# A minibinder on the strands and loops of a cupin domain

A phenylalanine sits on a strand of this cupin domain-containing protein from Micrococcales, in a patch of isoleucine and leucine side chains bordered by loops carrying acidic residues. That patch was the site for a 69-residue minibinder. Every structure here was modelled, and every effect on binding comes from a calculation on the interface rather than from an experiment.

Target sequence: MSETKLKKLSVQRKDELPMAPGQTQNAKRYSGVSKENTAVKDLWFGKVVTGPGEISDAHHHGEAETGGYVFKGHGFIRFGERYEEIVTMEEGDFVYVPPFVPHIEGNLSHTEELIWLTTRNPDNIV

Starting binder: GLKLSAAALKVLKILTSGLPDGGKIDPDFKKNYEKVKKEMPDITEEELRAYKKEIDDVYEAAAEAGEKQ

The predicted pose of the binder on its target:
Amino acid sequence: MSETKLKKLSVQRKDELPMAPGQTQNAKRYSGVSKENTAVKDLWFGKVVTGPGEISDAHHHGEAETGGYVFKGHGFIRFGERYEEIVTMEEGDFVYVPPFVPHIEGNLSHTEELIWLTTRNPDNIV
Amino acid sequence: GLKLSAAALKVLKILTSGLPDGGKIDPDFKKNYEKVKKEMPDITEEELRAYKKEIDDVYEAAAEAGEKQ
């Protein structure tokens, strides 16, 4: 790597983010910083918008460590061997999801959208 | 995708209020009924059983969907 050449910052504009269906009905996953639209090596950072009352399929994030943050709304995550454990989250709360931990997340409000900001390392978004 | 009805979601919200992180909903039906009845005074035991079944069925379906992927 040459010391005389600086790498450039890049900005991903909110209206131009790649979007794909999320893990819940009508959920939308927006890639903010990802291999798809930047030169990241391992990081993924994005936004997930989940409709009222919607619940994801059970899943895990493979090798990725995941951080989540409730930007708007009310969320919950079920986990445990039979999904018997539950945590609820309000705006401003953070969660750490370890590698390979199966979970089900959802929107605890029947009237409001839920907006997560999430990061994964490594970026293993399929 | 999977979705809970508005009534079932209200029941879920009541039953999870005040739980610690990683808590479990109390398995005692009568305790759950008394807690829910405070917020939904017209609910019957039969209706609460139906909403709990809806909640359980939706989570069971979510678990099955994840296993098939």

In the starting model, the binder's N-terminal loop made backbone hydrogen bonds with target G53 and I55. Helix 1 lay across target F76, L108 and H110, and the loop after it paired with the backbone of target I86. From helix 3, binder Y59 reached target I55, F76, R78 and I104. Each trial altered the best design so far, called the parent sequence.

## Trial 1: Q69D

Q69D left computed binding essentially unchanged. The binder's C-terminal glutamine had formed a hydrogen bond with target D57, whereas the aspartate found no lasting partner. That bond was probably worth little, as is common at a mobile chain end. The substitution was not kept.

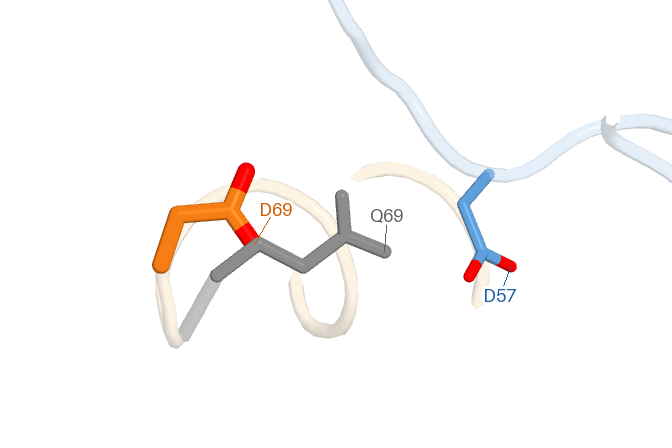
Q69D beside target D57, with the old side chain in gray, the new one in orange and the target in blue. Dashes in these pictures mark polar contacts in a single prediction; the description keeps to bonds found in a majority of the models.

## Trial 2: G22R

G22R was expected to reduce affinity sharply. Binder G22 had made a main-chain hydrogen bond with target I86, and the arginine variant could not be placed reliably on the target. Glycine allows backbone angles and close approaches that other residues do not, and this loop may need that freedom to meet the strand.

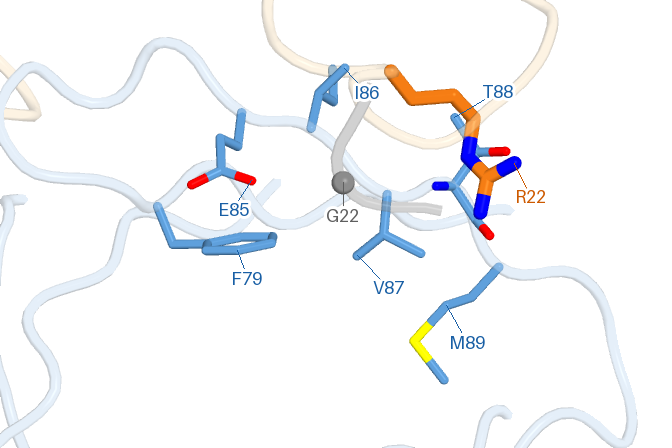
G22R, laid onto the earlier design's pose, with target F79, E85, I86, V87, T88 and M89.

## Trial 3: L19K

With L19K, computed binding went down a long way. This loop leucine had only grazed target I86, yet the lysine variant had no dependable docking. So slight a contact does not explain the loss; perhaps the leucine helps hold the binder's own loop in shape.

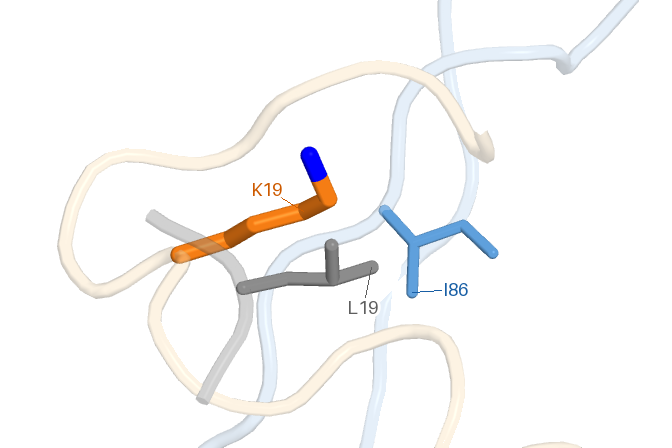
L19K near target I86.

## Trial 4: P20V + A63G

The P20V + A63G variant was expected to be a much weaker binder. Binder P20 had been at the fringe of target I86, and A63 in helix 3 had rested against target Y83. The new complex was too uncertain to read. Removing a loop proline and putting glycine in a helix could each loosen the backbone, but their effects were not separated.

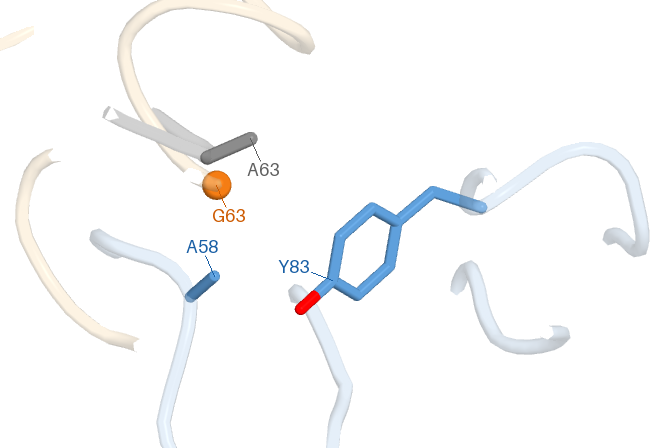
A63G with target A58 and Y83.

## Trial 5: L4R

L4R was predicted to be very harmful. Binder L4, in the N-terminal loop, had hydrogen-bonded to target G53 through the backbone while its side chain covered target I55. With arginine, no convincing arrangement emerged. A charged group is a poor partner for isoleucine, and losing the nonpolar contact may have unsettled the backbone pairing too.

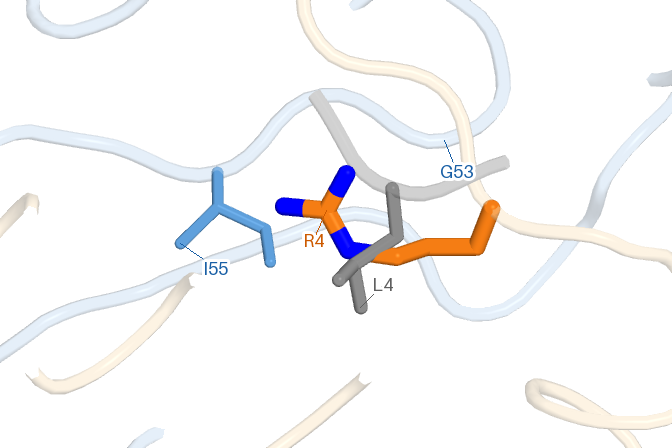
L4R with target G53 and I55.

## Trial 6: K3L + A6T

Together, K3L + A6T were expected to reduce affinity. Binder K3 had lain against target G53, and A6, early in helix 1, against target H110. The variant's placement was doubtful, so its contacts could not be compared. Threonine's branched side chain may suit the helix less well than alanine, though losing the lysine could matter as much.

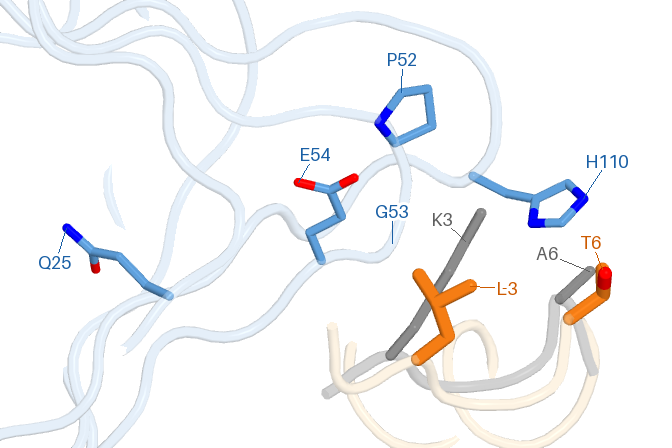
K3L + A6T with target Q25, P52, G53, E54 and H110.

## Trial 7: L9V

L9V was expected to enhance affinity greatly. In helix 1, the valine kept the leucine's contacts with target L108 and H110 and added S109. Elsewhere, binder K3 now reached target E54, and binder V58 met target I55. The shorter side chain probably let the helix settle closer to this target loop, drawing other parts of the binder in. This variant became the parent sequence.

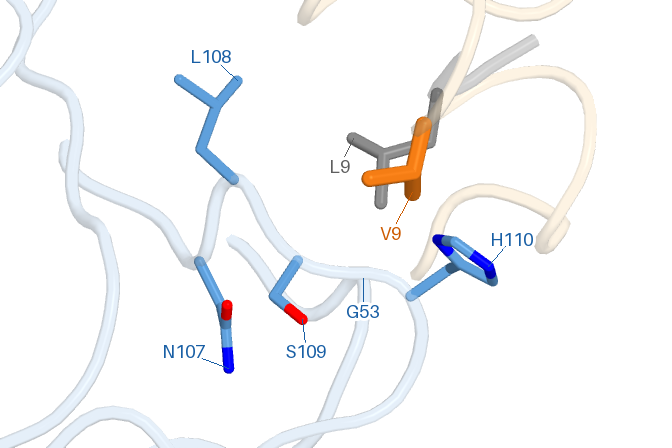
L9V with target G53, N107, L108, S109 and H110.

## Trial 8: L12I + K24M

Computed binding went down steeply with L12I + K24M. Binder L12 had bridged target F76 and L108 from helix 1, but isoleucine reached only L108. In the loop, M24 kept the lysine's contact with target E84 and added E85. Losing the aromatic ring is a plausible cause, but so is removing a positive charge beside glutamates, and the trial could not distinguish them.

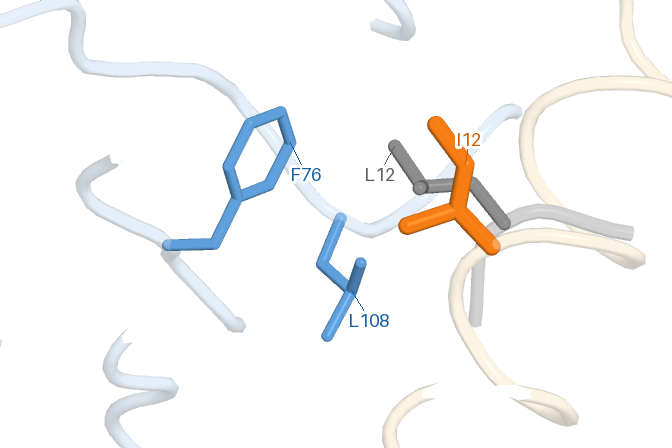
L12I with target F76 and L108.

## Trial 9: K24R

K24R was expected to give a far weaker binder. The arginine stayed against target E84 and even formed a salt bridge with it, while binder V58 lost its contact with target I55. These contacts do not account for so large a drop. An added salt bridge is no guarantee of a gain, and the lysine was retained.

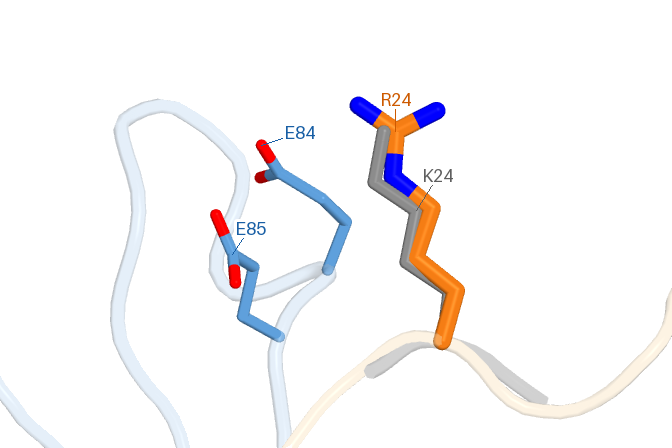
K24R with target E84 and E85.

## Trial 10: A62I

A62I was predicted to be harmful. In helix 3, the alanine had touched target I104 and made a backbone hydrogen bond with target A58. Isoleucine spread over target I55, D57, A58 and I104, but that bond disappeared. Binder G1 gained a hydrogen bond to target D57, while binder V58 and A65 came away from target I55 and D57, respectively. The extra bulk seems to have propped the helix off the surface.

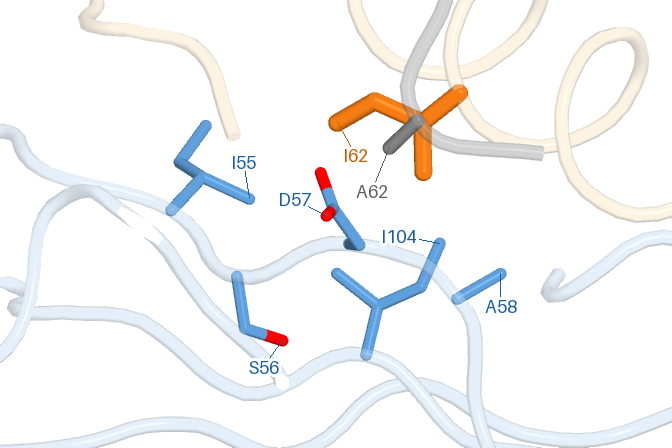
A62I with target I55, S56, D57, A58 and I104.

## Trial 11: K10V

K10V was predicted to be harmless, though no help. Lysine and valine at this helix 1 position both leaned on target H110, which suggests that the contact needs neither a charge nor a long side chain. The parent sequence stayed as it was.

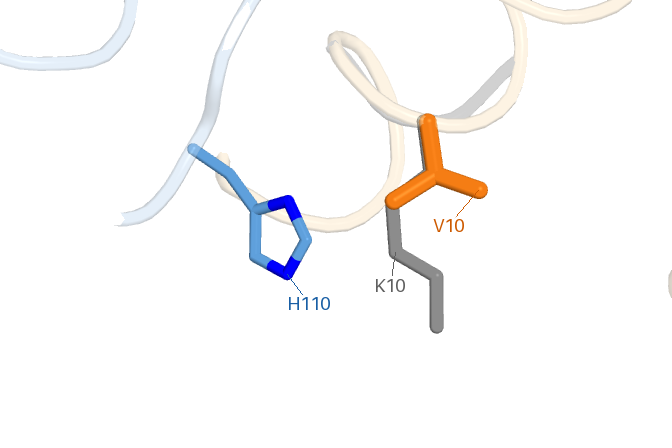
K10V beside target H110.

## Trial 12: A6L

A6L was expected to reduce affinity substantially. Leucine touched target H110 just as alanine had, so the contacts offer no clear explanation. One possibility is that the start of helix 1 sits too near the target loop to take a long side chain comfortably.

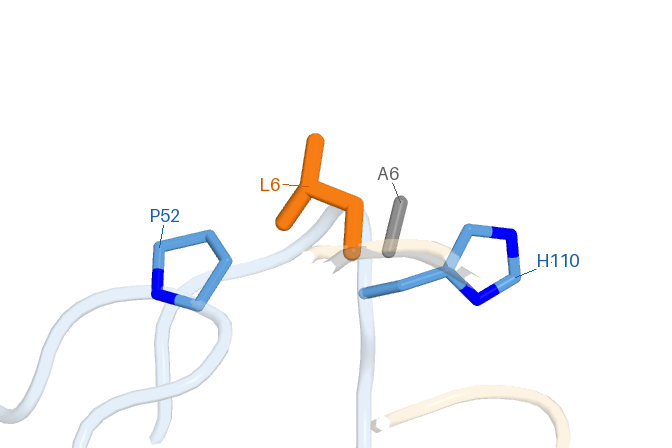
A6L with target P52 and H110.

## Trial 13: T16Y

After T16Y, computed binding went down markedly. Binder T16 in helix 1 had sat against target I86, and the tyrosine variant gave no trustworthy complex. A large ring here may crowd the place where the binder's glycine loop pairs with the same target residue.

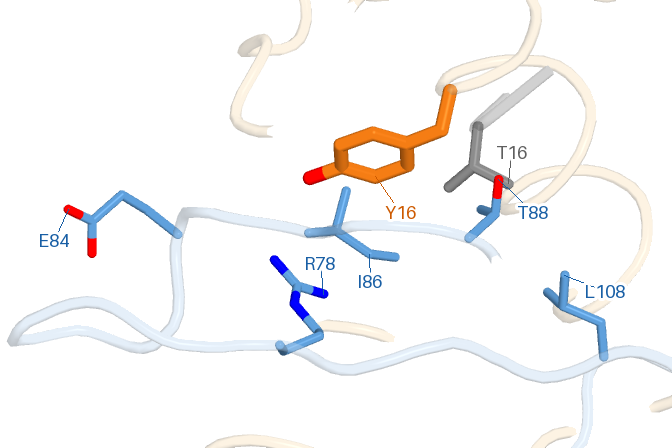
T16Y with target R78, E84, I86, T88 and L108.

## Trial 14: A65D

A65D made no real difference to computed binding. The aspartate in helix 3 remained against target D57, bringing like charges together. Meanwhile, binder Y59 gained a hydrogen bond to target R78, and binder V58 slipped off target I55. The repulsion may have been softened by solvent or offset by the other shifts. The substitution was not carried forward.

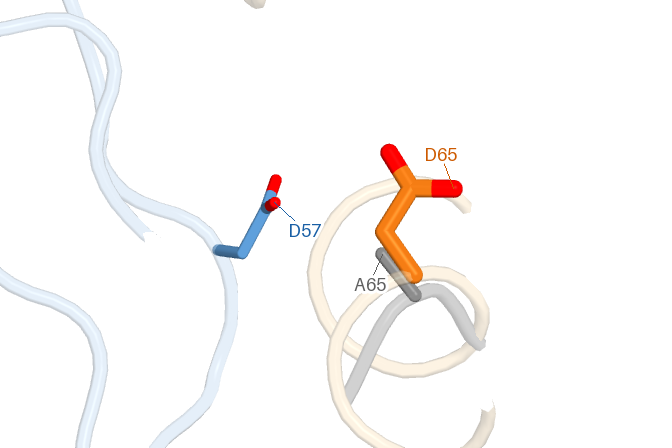
A65D beside target D57.

## Trial 15: K3Y + G22M

K3Y + G22M was predicted to be severely harmful. Binder K3 had contacted target G53 and E54, and G22 had paired with the backbone of target I86. The variant had no well-defined position on the target. The resemblance to G22R makes loss of the glycine a likely cause, although the tyrosine may have contributed.

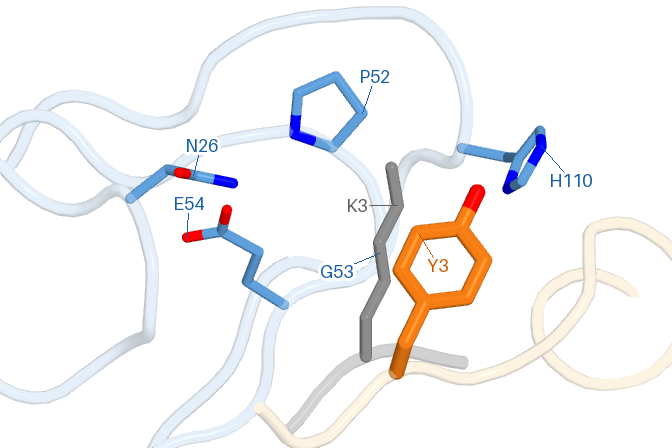
K3Y with target N26, P52, G53, E54 and H110.

## Trial 16: L2F + A6P

The L2F + A6P variant was expected to be a stronger binder. Binder F2 kept the backbone hydrogen bond with target I55 but not the leucine's packing against it, and P6 still met target H110. Binder G1 gained a backbone hydrogen bond to target D57, while binder K3 left target G53 and binder V58 left target I55.

Proline is compact and often favorable in the first turn of a helix, so it may have steadied a position where leucine fared badly. Neither substitution was tried alone, however, and both entered the parent sequence alongside L9V.

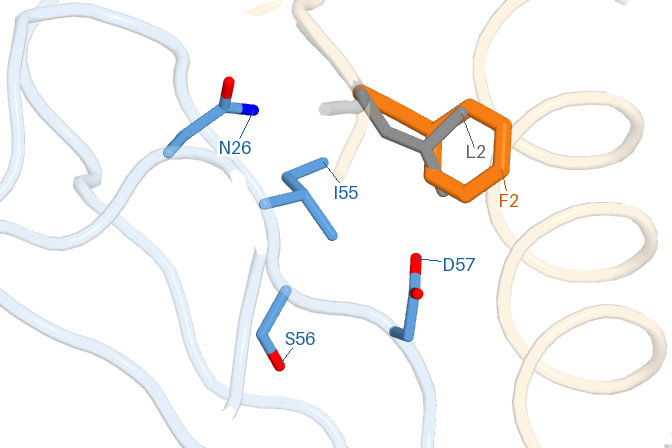
L2F with target N26, I55, S56 and D57.

## Trial 17: V9W

V9W sent computed binding far down. The valine had nestled against target L108, S109 and H110, whereas the tryptophan variant could not be docked with any certainty. With valine preferred over both leucine and tryptophan, the simplest reading is that space here is limited.

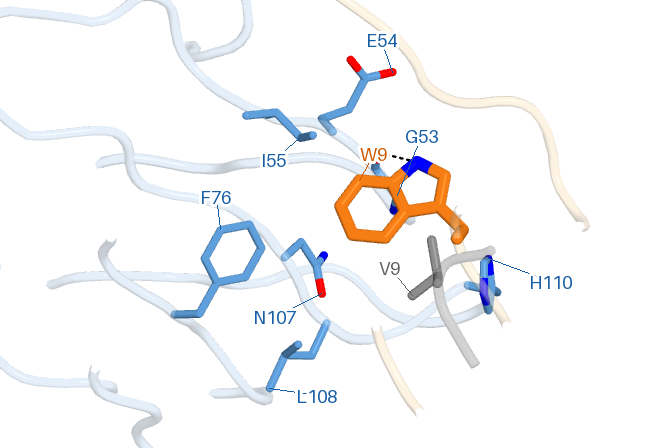
V9W with target G53, E54, I55, F76, N107, L108 and H110.

## Trial 18: V58S

V58S was expected to leave affinity about where it was. In this parent sequence, binder V58 in helix 3 only brushed target I55, and serine did the same. A side chain so marginal to the interface apparently need not be hydrophobic. The valine stayed.

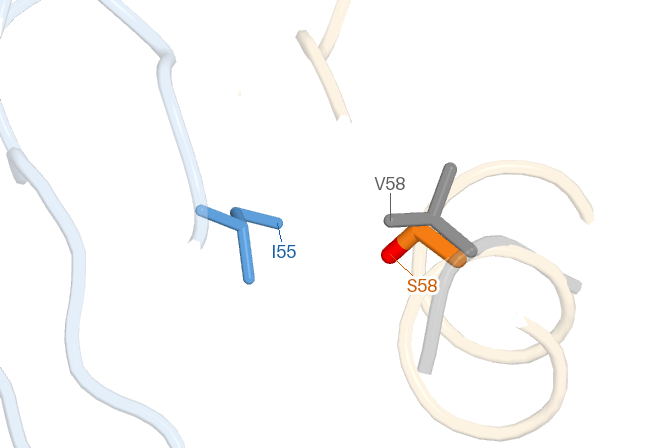
V58S near target I55.

## Trial 19: Y59F

Y59F was predicted to be helpful. The ring on helix 3 kept the same neighbors, target I55, F76, R78 and I104, so no new contact explains the gain. Partly burying a hydroxyl without a steady partner is costly, and removing it probably suited this largely nonpolar patch. The substitution was kept.

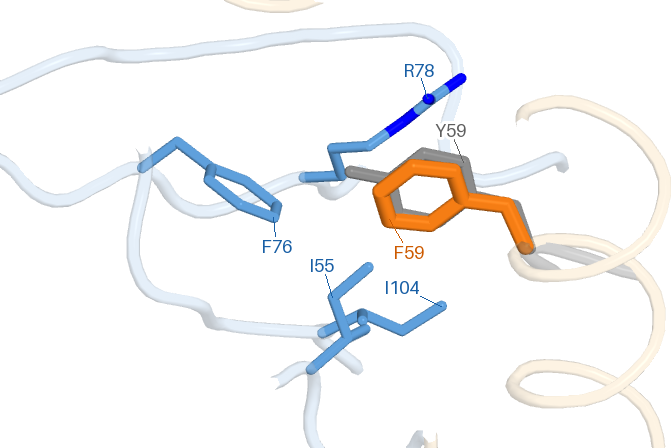
Y59F with target I55, F76, R78 and I104.

## The final design

The best design carried L2F + A6P + L9V + Y59F. It was expected to be a much stronger binder than the starting design, and its interface was modelled with confidence.

Final binder: GFKLSPAAVKVLKILTSGLPDGGKIDPDFKKNYEKVKKEMPDITEEELRAYKKEIDDVFEAAAEAGEKQ

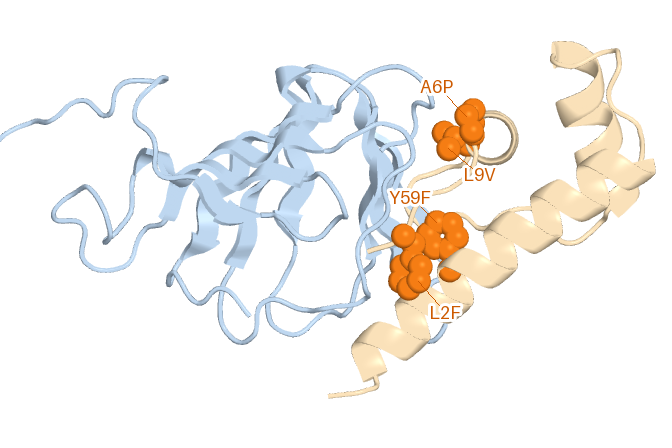
The whole final complex, with the target in pale blue, the binder in pale orange and the side chains that differ from the start as orange spheres.

## What this target wants from a binder

The predictions favored nonpolar side chains of well-matched size at the center. Phenylalanine at binder position 59 covered target I55, F76, R78 and I104, and valine at position 9 fitted the target loop from L108 to H110. Binder L4 lay against target I55 and L12 bridged target F76 and L108, though the case for L12 rests on a paired substitution.

Around that center, the favored design used backbone hydrogen bonds: binder F2 and L4 with target I55 and G53, binder G22 and G23 with target I86, and binder A62 with target A58. The models favored keeping glycine at 22, alanine at 62, threonine at 16, leucine at 19 and lysine at 24. Proline at 6 was favored together with phenylalanine at 2.

The predictions argued against bulky side chains at binder positions 6, 9, 16, 22 and 62, and against positive charge in place of L4 or L19. Positions 10, 58, 65 and 69 each tolerated the one substitution tried and look like the safest places to vary. Extra contacts, even a salt bridge, did not by themselves raise computed binding.